# Shaping an antibody Fv against ribosomal protein bS6

A tryptophan, the only one in the target, lies on a strand at the binding site, in a sheet flanked by helix and loops. The target is small ribosomal subunit protein bS6 from Chloroflexota.

Target: MSKNRIYELTVLIHPQLEEDARKQLVEQITKMVSVGEGADEQIAVTHWGSRSMAYEIKNSREAYYVYFEGPMDGSKIREVERQFTYNDDILRYLFVRKED

Starting Fv: VH: QVQLVQSGAEVKKPGASVKVSCKASGYTDDLVVINWVRQAPGQGLEWMGWIIPIYGRTNYAQKVQGRVTMTADTSTSTAYMDLRSLRSDDTAVYYCARPSGESIRLRLAEMGVWGQGTTVTVSS VL: DIVMTQTPLSLSVTPGQPASISCKSSQSLVASAGETLLYWYLQKPGQPPQLLIYEASNRFSGVPDRFSGSGSGTDFTLKISRVEAEDVGIYYCMQGVQSPATFGQGTKVEIK

Predicted starting complex, target first:
């Protein structure tokens, strides 16, 4: 019996990004990492809010933290990384498989 | 920019425990991975495990599984490694290390920033 | 555990001459996303290790361009195009693809 692969993704978003744009970005990320059409509803999104960082990234010592947990397609991390590299509003991320 | 400062040297007897601290200077964010690596006298590097404080998760090398506990206190930006039931072959310099943040993606085992090391000597 | 084997274990080099260190892993170091999780560190005398190369071929910040990493799969090489006195120390390769992370035995580089 195969288990769904559960991942954790934490994304640090530039605090200058306004709330409506941030909501759209979070929705885009959720769709990018989902395992299929309609599967993005299985990904729990928790907004941890603004937090200080140890050092400056893209002229900010703060970031807006968003945590994603759920079934994700690990093979899509390269596409996620490509999209994040071209997006100045993404400061950093951590993508970890939640093994059992 | 980020510096890791470790606690001072320790001398212990077999069977005792040691707790090494690793404090990040200017460290305030919760998105961090702290690795612990040790080096016995005249020997190579041995990875002991990591902790991801915001997830409350650890991963330990099998060799030290059951004897080690890694913790962190994000309010003080300090990670700890507690090694129990010490033996003479636990004599080593213990390092903490973390990713540098040079990449937008944090890698669990990338060690771009290292503490200065803590010498633990276990002798009868 | 993935065994990391370095050759040579010791290397004596005249300043200005090249040096090459081999690292061979017992298993592929290619992660599921296609990246190669092979790292090179230098430990100078009396100092903690410092990162030189991450993900097989990327120079870490501040590392001179005389250092280069190459290889894929299970066979990797660190090259120093012209060895300088400050390059003395022990070089370690490390894999980060699976737990436990493991290091090679180290290669001591000395100046003749």
């Amino acid at each position: 019996m195969s288990k769904n692969r559960i991942y954790e993704l934490t994304v640090l978003i530039h605090p200058q990004l306004e709330e409506d744009a941030r909501k759209q970005l979070v929705e885009q990320i959720t769709k990018m990492v989902s395992v299929g059409e309609g599967a993005d509803e299985q990904i729990a999104v928790t907004h941890w809010g603004s937090r200080s960082m140890a050092y400056e990234i893209k002229n900010s010592r703060e970031a807006y933290y968003v945590y994603f947990e759920g079934p994700m397609d690990g093979s899509k991390i390269r596409e996620v990384e490509r999209q994040f590299t071209y997006n100045d509003d993404i400061l950093r991320y951590l993508f970890v498989r939640k093994e059992d | 920019q980020v510096q890791l400062v470790q606690s001072g040297a320790e001398v212990k007897k077999p069977g005792a425990s040691v707790k090494v601290s690793c404090k990040a200077s200017g460290y305030t964010d919760d998105l961090v991975v702290i690795n612990w690596v040790r080096q016995a006298p005249g020997q190579g590097l041995e990875w002991m495990g990591w902790i991801i404080p915001i997830y409350g998760r650890t991963n330990y090398a099998q060799k030290v599984q059951g004897r080690v506990t890694m913790t962190a206190d994000t309010s003080t930006s300090t990670a700890y490694m507690d090694l129990r039931s010490l033996r003479s072959d636990d004599t080593a310099v213990y390092y903490c290390a973390r990713p540098s943040g040079e990449s937008i993606r944090l890698r669990l085992a990338e060690m771009g920033v290292w503490g200065q090391g803590t010498t633990v000597t276990v002798s009868s | 555990d993935i065994v990391m084997t370095q050759t040579p274990l010791s290397l004596s080099v005249t300043p200005g001459q090249p040096a090459s260190i081999s690292c061979k892993s017992s298993q592929s170091l290619v992660a599921s996303a296609g990246e190669t999780l092979l790292y090179w560190y230098l430990q100078k005398p009396g100092q903690p290790p410092q990162l030189l190369i991450y993900e097989a071929s990327n120079r870490f910040s501040g590392v001179p361009d005389r250092f280069s990493g190459s290889g894929s799969g299970t066979d990797f090489t660190l090259k120093i195009s012209r060895v300088e006195a400050e390059d003395v120390g022990i070089y370690y390769c490390m894999q980060g693809v699976q737990s436990p992370a493991t290091f090679g035995q180290g290669t001591k580089v000395e100046i003749k």

All structures and effects here come from computation, not experiment. Numbering runs sequentially along each chain. Binder residues are marked heavy or light; the rest are the target's. Each mutant is compared with the parent, the best design so far.

## Heavy Leu31Ala

Heavy Leu31, in CDR-H1, rests on Thr10, Leu12 and Leu94. What does shortening it do?

Prediction: Binding is about the same, so the parent stays. Alanine touches Tyr65 instead, perhaps offsetting the lost contacts.

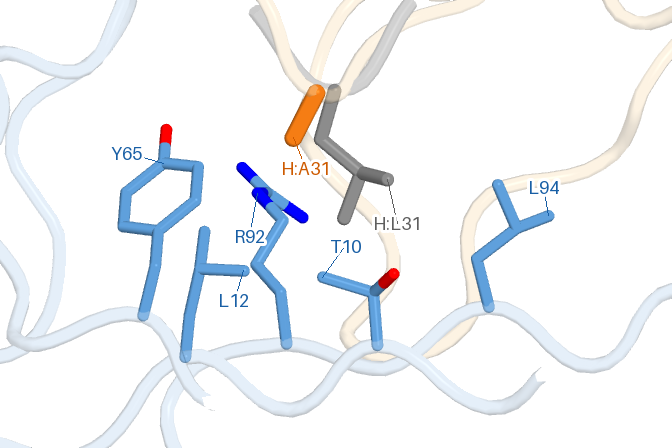
Heavy Leu31Ala near Thr10, Leu12, Tyr65 and Leu94, with the old side chain gray, the new one orange and target residues blue. Here and below, any dashes link polar atoms that lie close in one sampled model; the discussion ignores those that don't recur across predictions.

## Heavy Ser103Gly and light Gly34Tyr

Heavy Ser103 (CDR-H3) grazes Arg92, and light Gly34 (CDR-L1) grazes Arg78. How does changing both fare?

Prediction: The mutant ties in silico, and neither change is kept. Glycine still skims Arg92, tyrosine lies against Arg78, and heavy Tyr27 gains Ala54, all without net benefit.

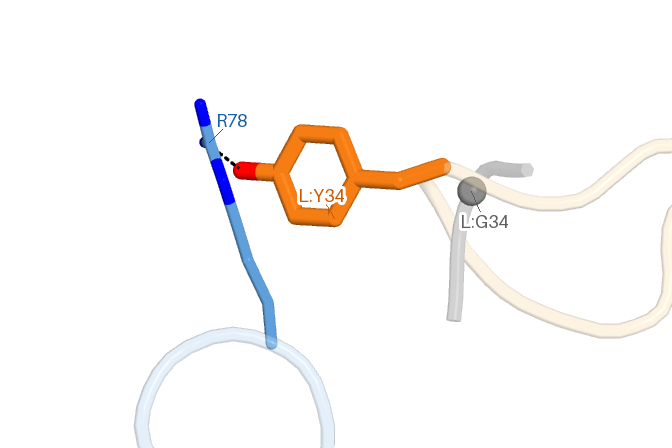
Light Gly34Tyr beside Arg78.

## Heavy Tyr55His

Heavy Tyr55, in CDR-H2, contacts Glu8, Trp48, Tyr67, Leu94 and Val96 and hydrogen-bonds to Thr10. What happens with histidine?

Prediction: The change is predicted to destabilize the complex and is dropped. No reliable pose emerges. A smaller, more polar ring probably cannot both cover this patch and reach Thr10.

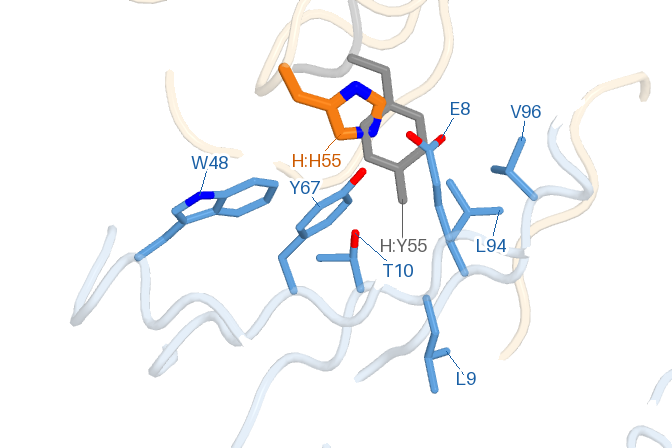
Heavy Tyr55His with Glu8, Thr10, Trp48, Tyr67, Leu94 and Val96.

## Heavy Asp29Pro

Heavy Asp29, in CDR-H1, only brushes Ser52. Does a rigid proline make a difference?

Prediction: Predicted binding holds level, and aspartate remains. Proline merely brushes Met53 and Tyr65, trading one marginal contact for others.

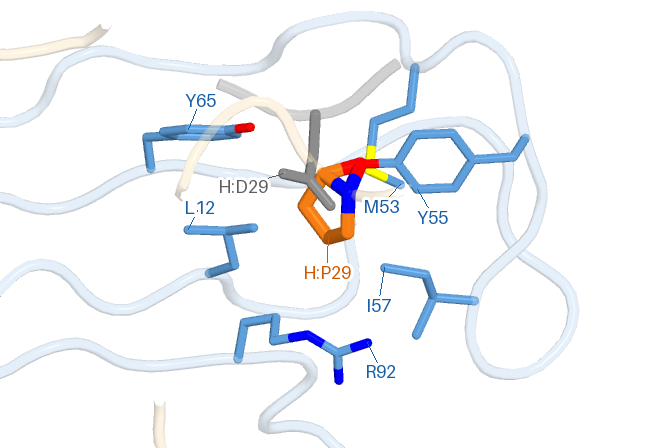
Heavy Asp29Pro near Met53 and Tyr65, with the old binder overlaid on the new pose.

## Light Ala33Tyr

Light Ala33, in CDR-L1, sits against the helix residue Arg78. What does a large ring do here?

Prediction: The mutant matches the parent in silico and is set aside. Tyrosine reaches Ile77 and Phe95 and forms a backbone hydrogen bond with Arg78, while heavy Ile54 gains Tyr65. Added contact need not mean added stability.

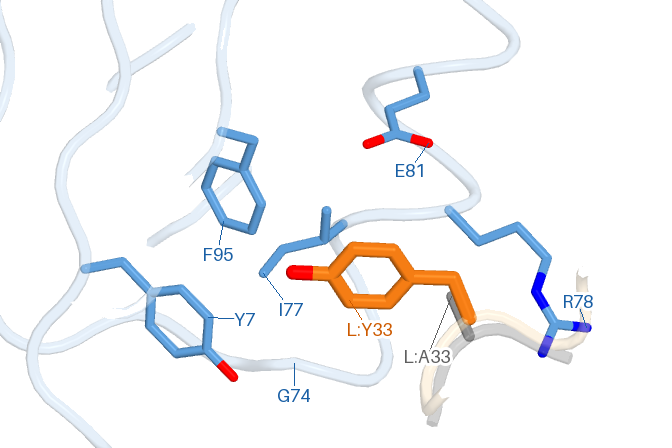
Light Ala33Tyr with Ile77, Arg78 and Phe95.

## Heavy Leu108Phe

Heavy Leu108, in CDR-H3, leans on the strand residue Val96. How does an aromatic replacement compare?

Prediction: Predicted binding is weaker, so leucine stays. The mutant has no dependable pose, leaving the cause uncertain; the bulkier ring may fit poorly against the sheet.

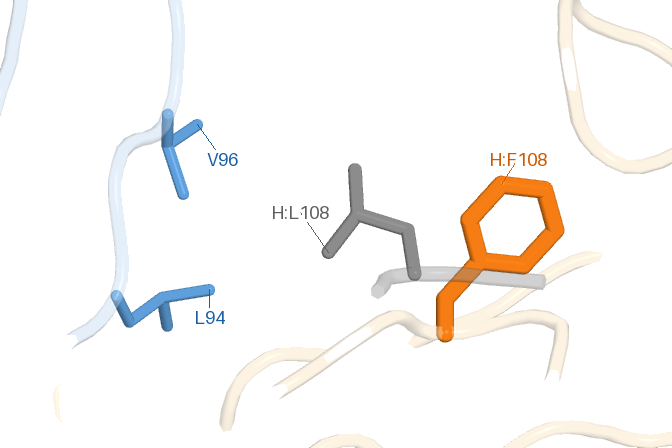
Heavy Leu108Phe near Leu94 and Val96.

## Light Ala33Gly

This change removes the methyl group of light Ala33, the residue touching Arg78. What follows?

Prediction: Modelled stability is unchanged, and the parent stands. Glycine's backbone hydrogen-bonds to Arg78, and heavy Leu31 picks up Tyr65. With tyrosine also neutral, size seems to matter little here.

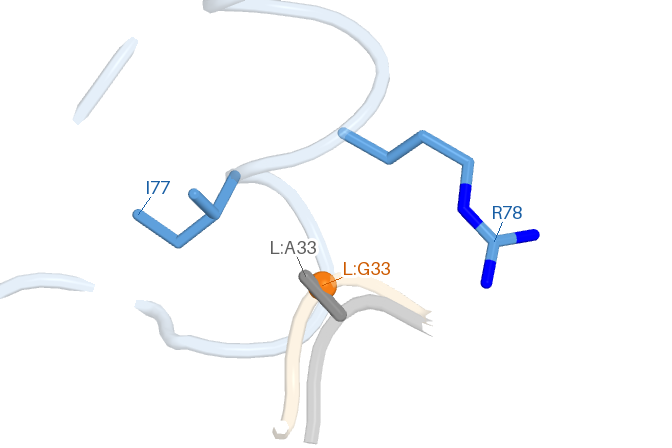
Light Ala33Gly beside Ile77 and Arg78.

## Heavy Asp29Met

Methionine replaces heavy Asp29, which lightly touches Ser52. What does a flexible, nonpolar chain do?

Prediction: It is another draw in silico and is not retained. Methionine finds no lasting partner, though heavy Leu31 and heavy Ile54 both meet Tyr65. This position appears to contribute little in this parent.

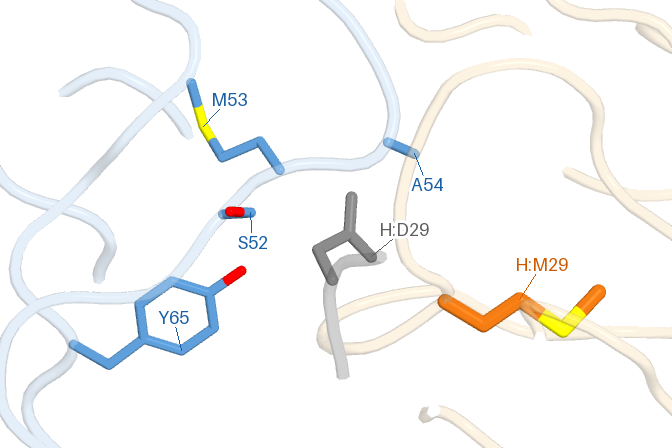
Heavy Asp29Met near Ser52, Met53, Ala54 and Tyr65.

## Heavy Ser100Thr

Heavy Ser100, in CDR-H3, makes glancing contact with the target's loop residue Tyr55. Does an extra methyl matter?

Prediction: Predicted binding barely moves, so serine remains. Threonine makes a backbone hydrogen bond with that tyrosine, and heavy Ile54 reaches Tyr65, neither to evident advantage.

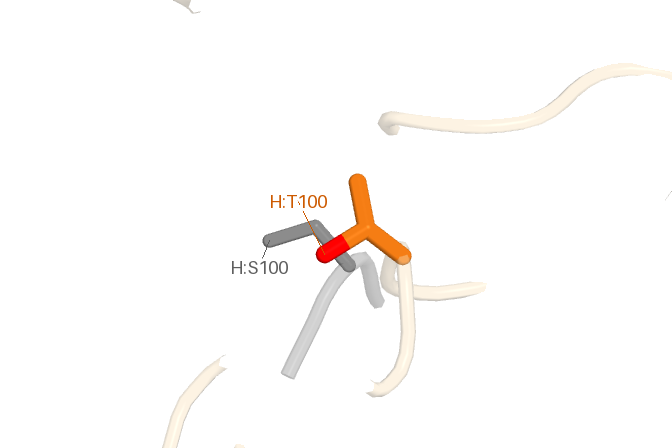
Close-up of heavy Ser100Thr, with no target residue near enough to draw.

## Heavy Ser100Thr and heavy Gly101Ala

Heavy Ser100 skims the target's Tyr55, while heavy Gly101 has a backbone hydrogen bond with Arg92. What if both grow?

Prediction: The pair performs like the parent in silico and is left behind. Threonine takes over the Arg92 bond, and alanine meets the target's Tyr55 and Ile57. Heavy Asp29 and heavy Leu31 also engage Tyr65. The loop seems to accept several comparable arrangements.

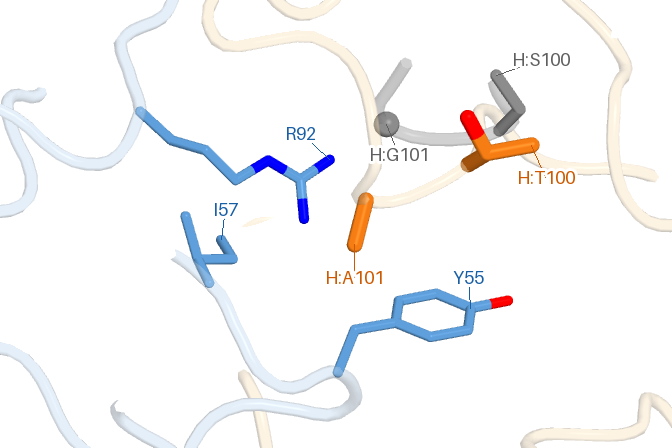
Heavy Ser100Thr and Gly101Ala with the target's Tyr55, Ile57 and Arg92.

## Light Ser32Asp

Light Ser32, in CDR-L1, has no consistent target contact. What does a negative charge do?

Prediction: The change is predicted to stabilize the complex, and this mutant becomes the parent. Aspartate settles against Ile77. That contact hardly explains the gain, though nearby arginines may favor an acid.

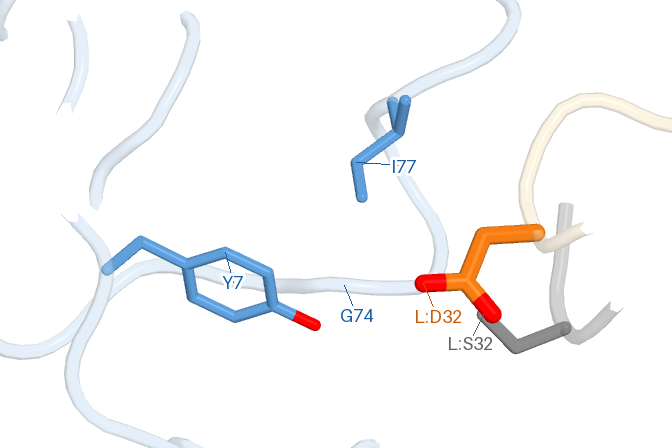
Light Ser32Asp with Tyr7, Gly74 and Ile77.

## Heavy Ile104Lys

Heavy Ile104, in CDR-H3, nestles against Phe84, Ile90, Leu91 and Tyr93 and pairs backbone to backbone with Tyr93. How does lysine fare among these nonpolar neighbors?

Prediction: Predicted binding is stronger, and lysine is carried forward. It keeps the pairing and the contacts with Ile90 and Tyr93, while hydrogen-bonding to the backbones of Phe84, Thr85, Asn87 and Ile90. Its amine probably caps the carbonyl oxygens where the helix ends, which isoleucine cannot do. Elsewhere, heavy Ile54 gains Arg51, heavy Gly101 bonds to the target's Tyr55, and heavy Arg57 nears the like-charged Lys98.

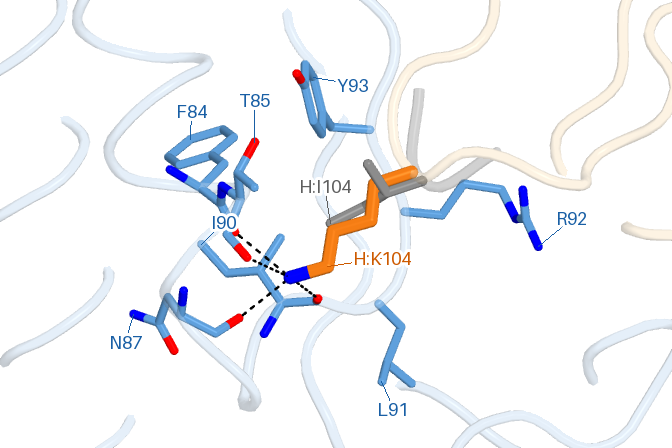
Heavy Ile104Lys among Phe84, Thr85, Asn87, Ile90 and Tyr93.

## Heavy Ile34Tyr and light Gln98His

Neither heavy Ile34 (CDR-H1) nor light Gln98 (CDR-L3) steadily touches the target. What comes of replacing both?

Prediction: The mutant outperforms the parent in silico and succeeds it. Neither new residue makes steady contact either. Heavy Leu31, however, gains Arg92 and Tyr93, including a backbone hydrogen bond with Arg92, while heavy Asp29, Ile54 and Gly101 each lose a contact. The effect may be indirect, through loop positioning, and cannot be assigned to either change alone.

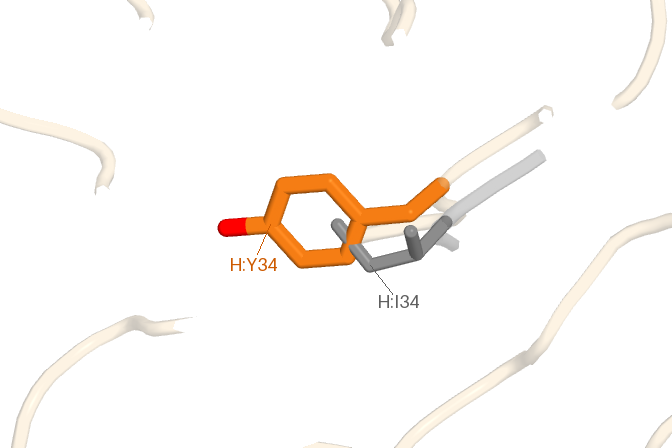
Close-up of heavy Ile34Tyr, with no target residue within drawing range.

## Heavy Arg105Lys

Heavy Arg105, in CDR-H3, lies against Tyr93 and Glu81, forming a salt bridge with the latter. Does the kind of positive group matter?

Prediction: Lysine is predicted to stabilize the complex and joins the parent. It has the same partners and salt bridge, so its own contacts do not explain the gain. Heavy Asp30 adds a backbone hydrogen bond with Tyr65, hinting at a subtle shift in fit.

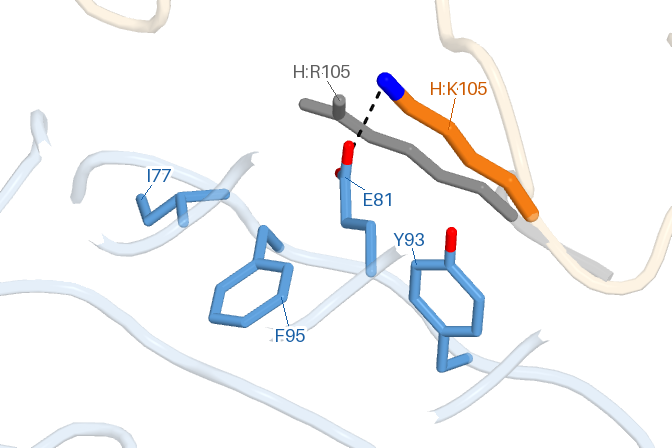
Heavy Arg105Lys with Ile77, Glu81, Tyr93 and Phe95.

## Heavy Ile54Leu

Heavy Ile54, in CDR-H2, rests on Trp48. What does moving its branch point do?

Prediction: Computed binding is similar, and isoleucine stays. Leucine keeps Trp48 and adds Tyr65, whose hydrogen bond with heavy Asp30 switches from backbone to side chain. Either isomer seems to suit the tryptophan.

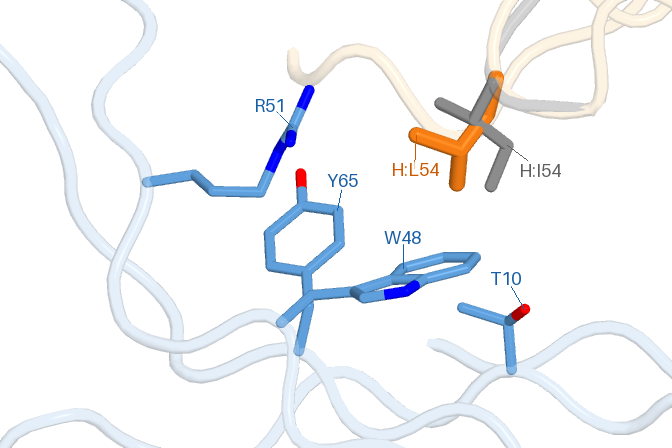
Heavy Ile54Leu with Thr10, Trp48, Arg51 and Tyr65.

## Heavy Ser103Glu and heavy Arg107Tyr

In CDR-H3, heavy Ser103 now has a backbone hydrogen bond with Arg92, while heavy Arg107 lacks a steady partner. How do these two changes fare?

Prediction: The mutant underperforms in silico and is discarded. Glutamate only grazes Arg92, tyrosine finds no steady contact, and heavy Leu108 loses Leu94. The loop may sit less snugly, but either change could be responsible.

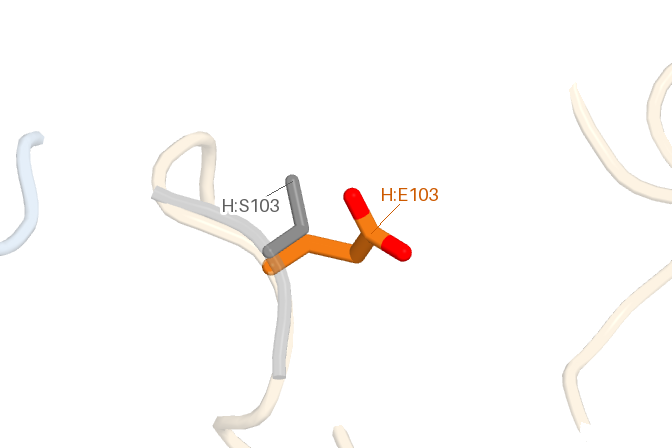
Close-up of heavy Ser103Glu, with no target residue close enough to show.

## The resulting design

The best design carries heavy Ile34Tyr, Ile104Lys and Arg105Lys with light Ser32Asp and Gln98His. It far outperforms the starting Fv in silico, with a confidently modelled interface.

Final Fv: VH: QVQLVQSGAEVKKPGASVKVSCKASGYTDDLVVYNWVRQAPGQGLEWMGWIIPIYGRTNYAQKVQGRVTMTADTSTSTAYMDLRSLRSDDTAVYYCARPSGESKKLRLAEMGVWGQGTTVTVSS VL: DIVMTQTPLSLSVTPGQPASISCKSSQSLVADAGETLLYWYLQKPGQPPQLLIYEASNRFSGVPDRFSGSGSGTDFTLKISRVEAEDVGIYYCMQGVHSPATFGQGTKVEIK

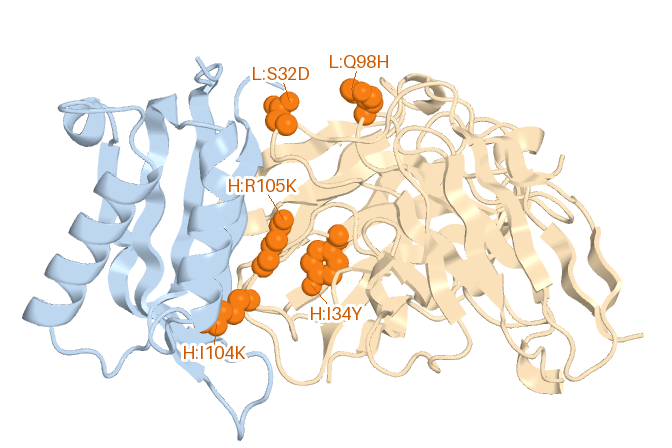
The final complex, with the target pale blue, the binder pale orange and the side chains that differ from the start as orange spheres.

## What this target wants from a binder

The predictions favor a CDR-H3 that pairs with the Tyr93 backbone through heavy positions 104 and 106. Lysine is preferred at heavy 104, bonding to backbone at the helix end, and at heavy 105, opposite Glu81.

On the sheet, they favor heavy Tyr55 spanning Trp48 to Val96 and bonding to Thr10, leucine at heavy 108, and isoleucine or leucine at heavy 54. Heavy Leu31 covers Thr10, Leu12 and Arg92 through Leu94, although alanine is tolerated in the starting design.

Salt bridges complete the final model: heavy Asp29 with Arg92, heavy Asp30 with Arg51, heavy Arg57 with Glu8, and light Asp32 with Arg97. Of these, only the light-chain aspartate shows a predicted benefit as a single change. Heavy Tyr34 and light His98 are supported only as a pair.

The predictions disfavor histidine at heavy 55, phenylalanine at heavy 108, and heavy Glu103 combined with heavy Tyr107. The replacements tried at heavy 29, 100 and 101 and light 33 and 34 bring no computed gain, even when they add contacts.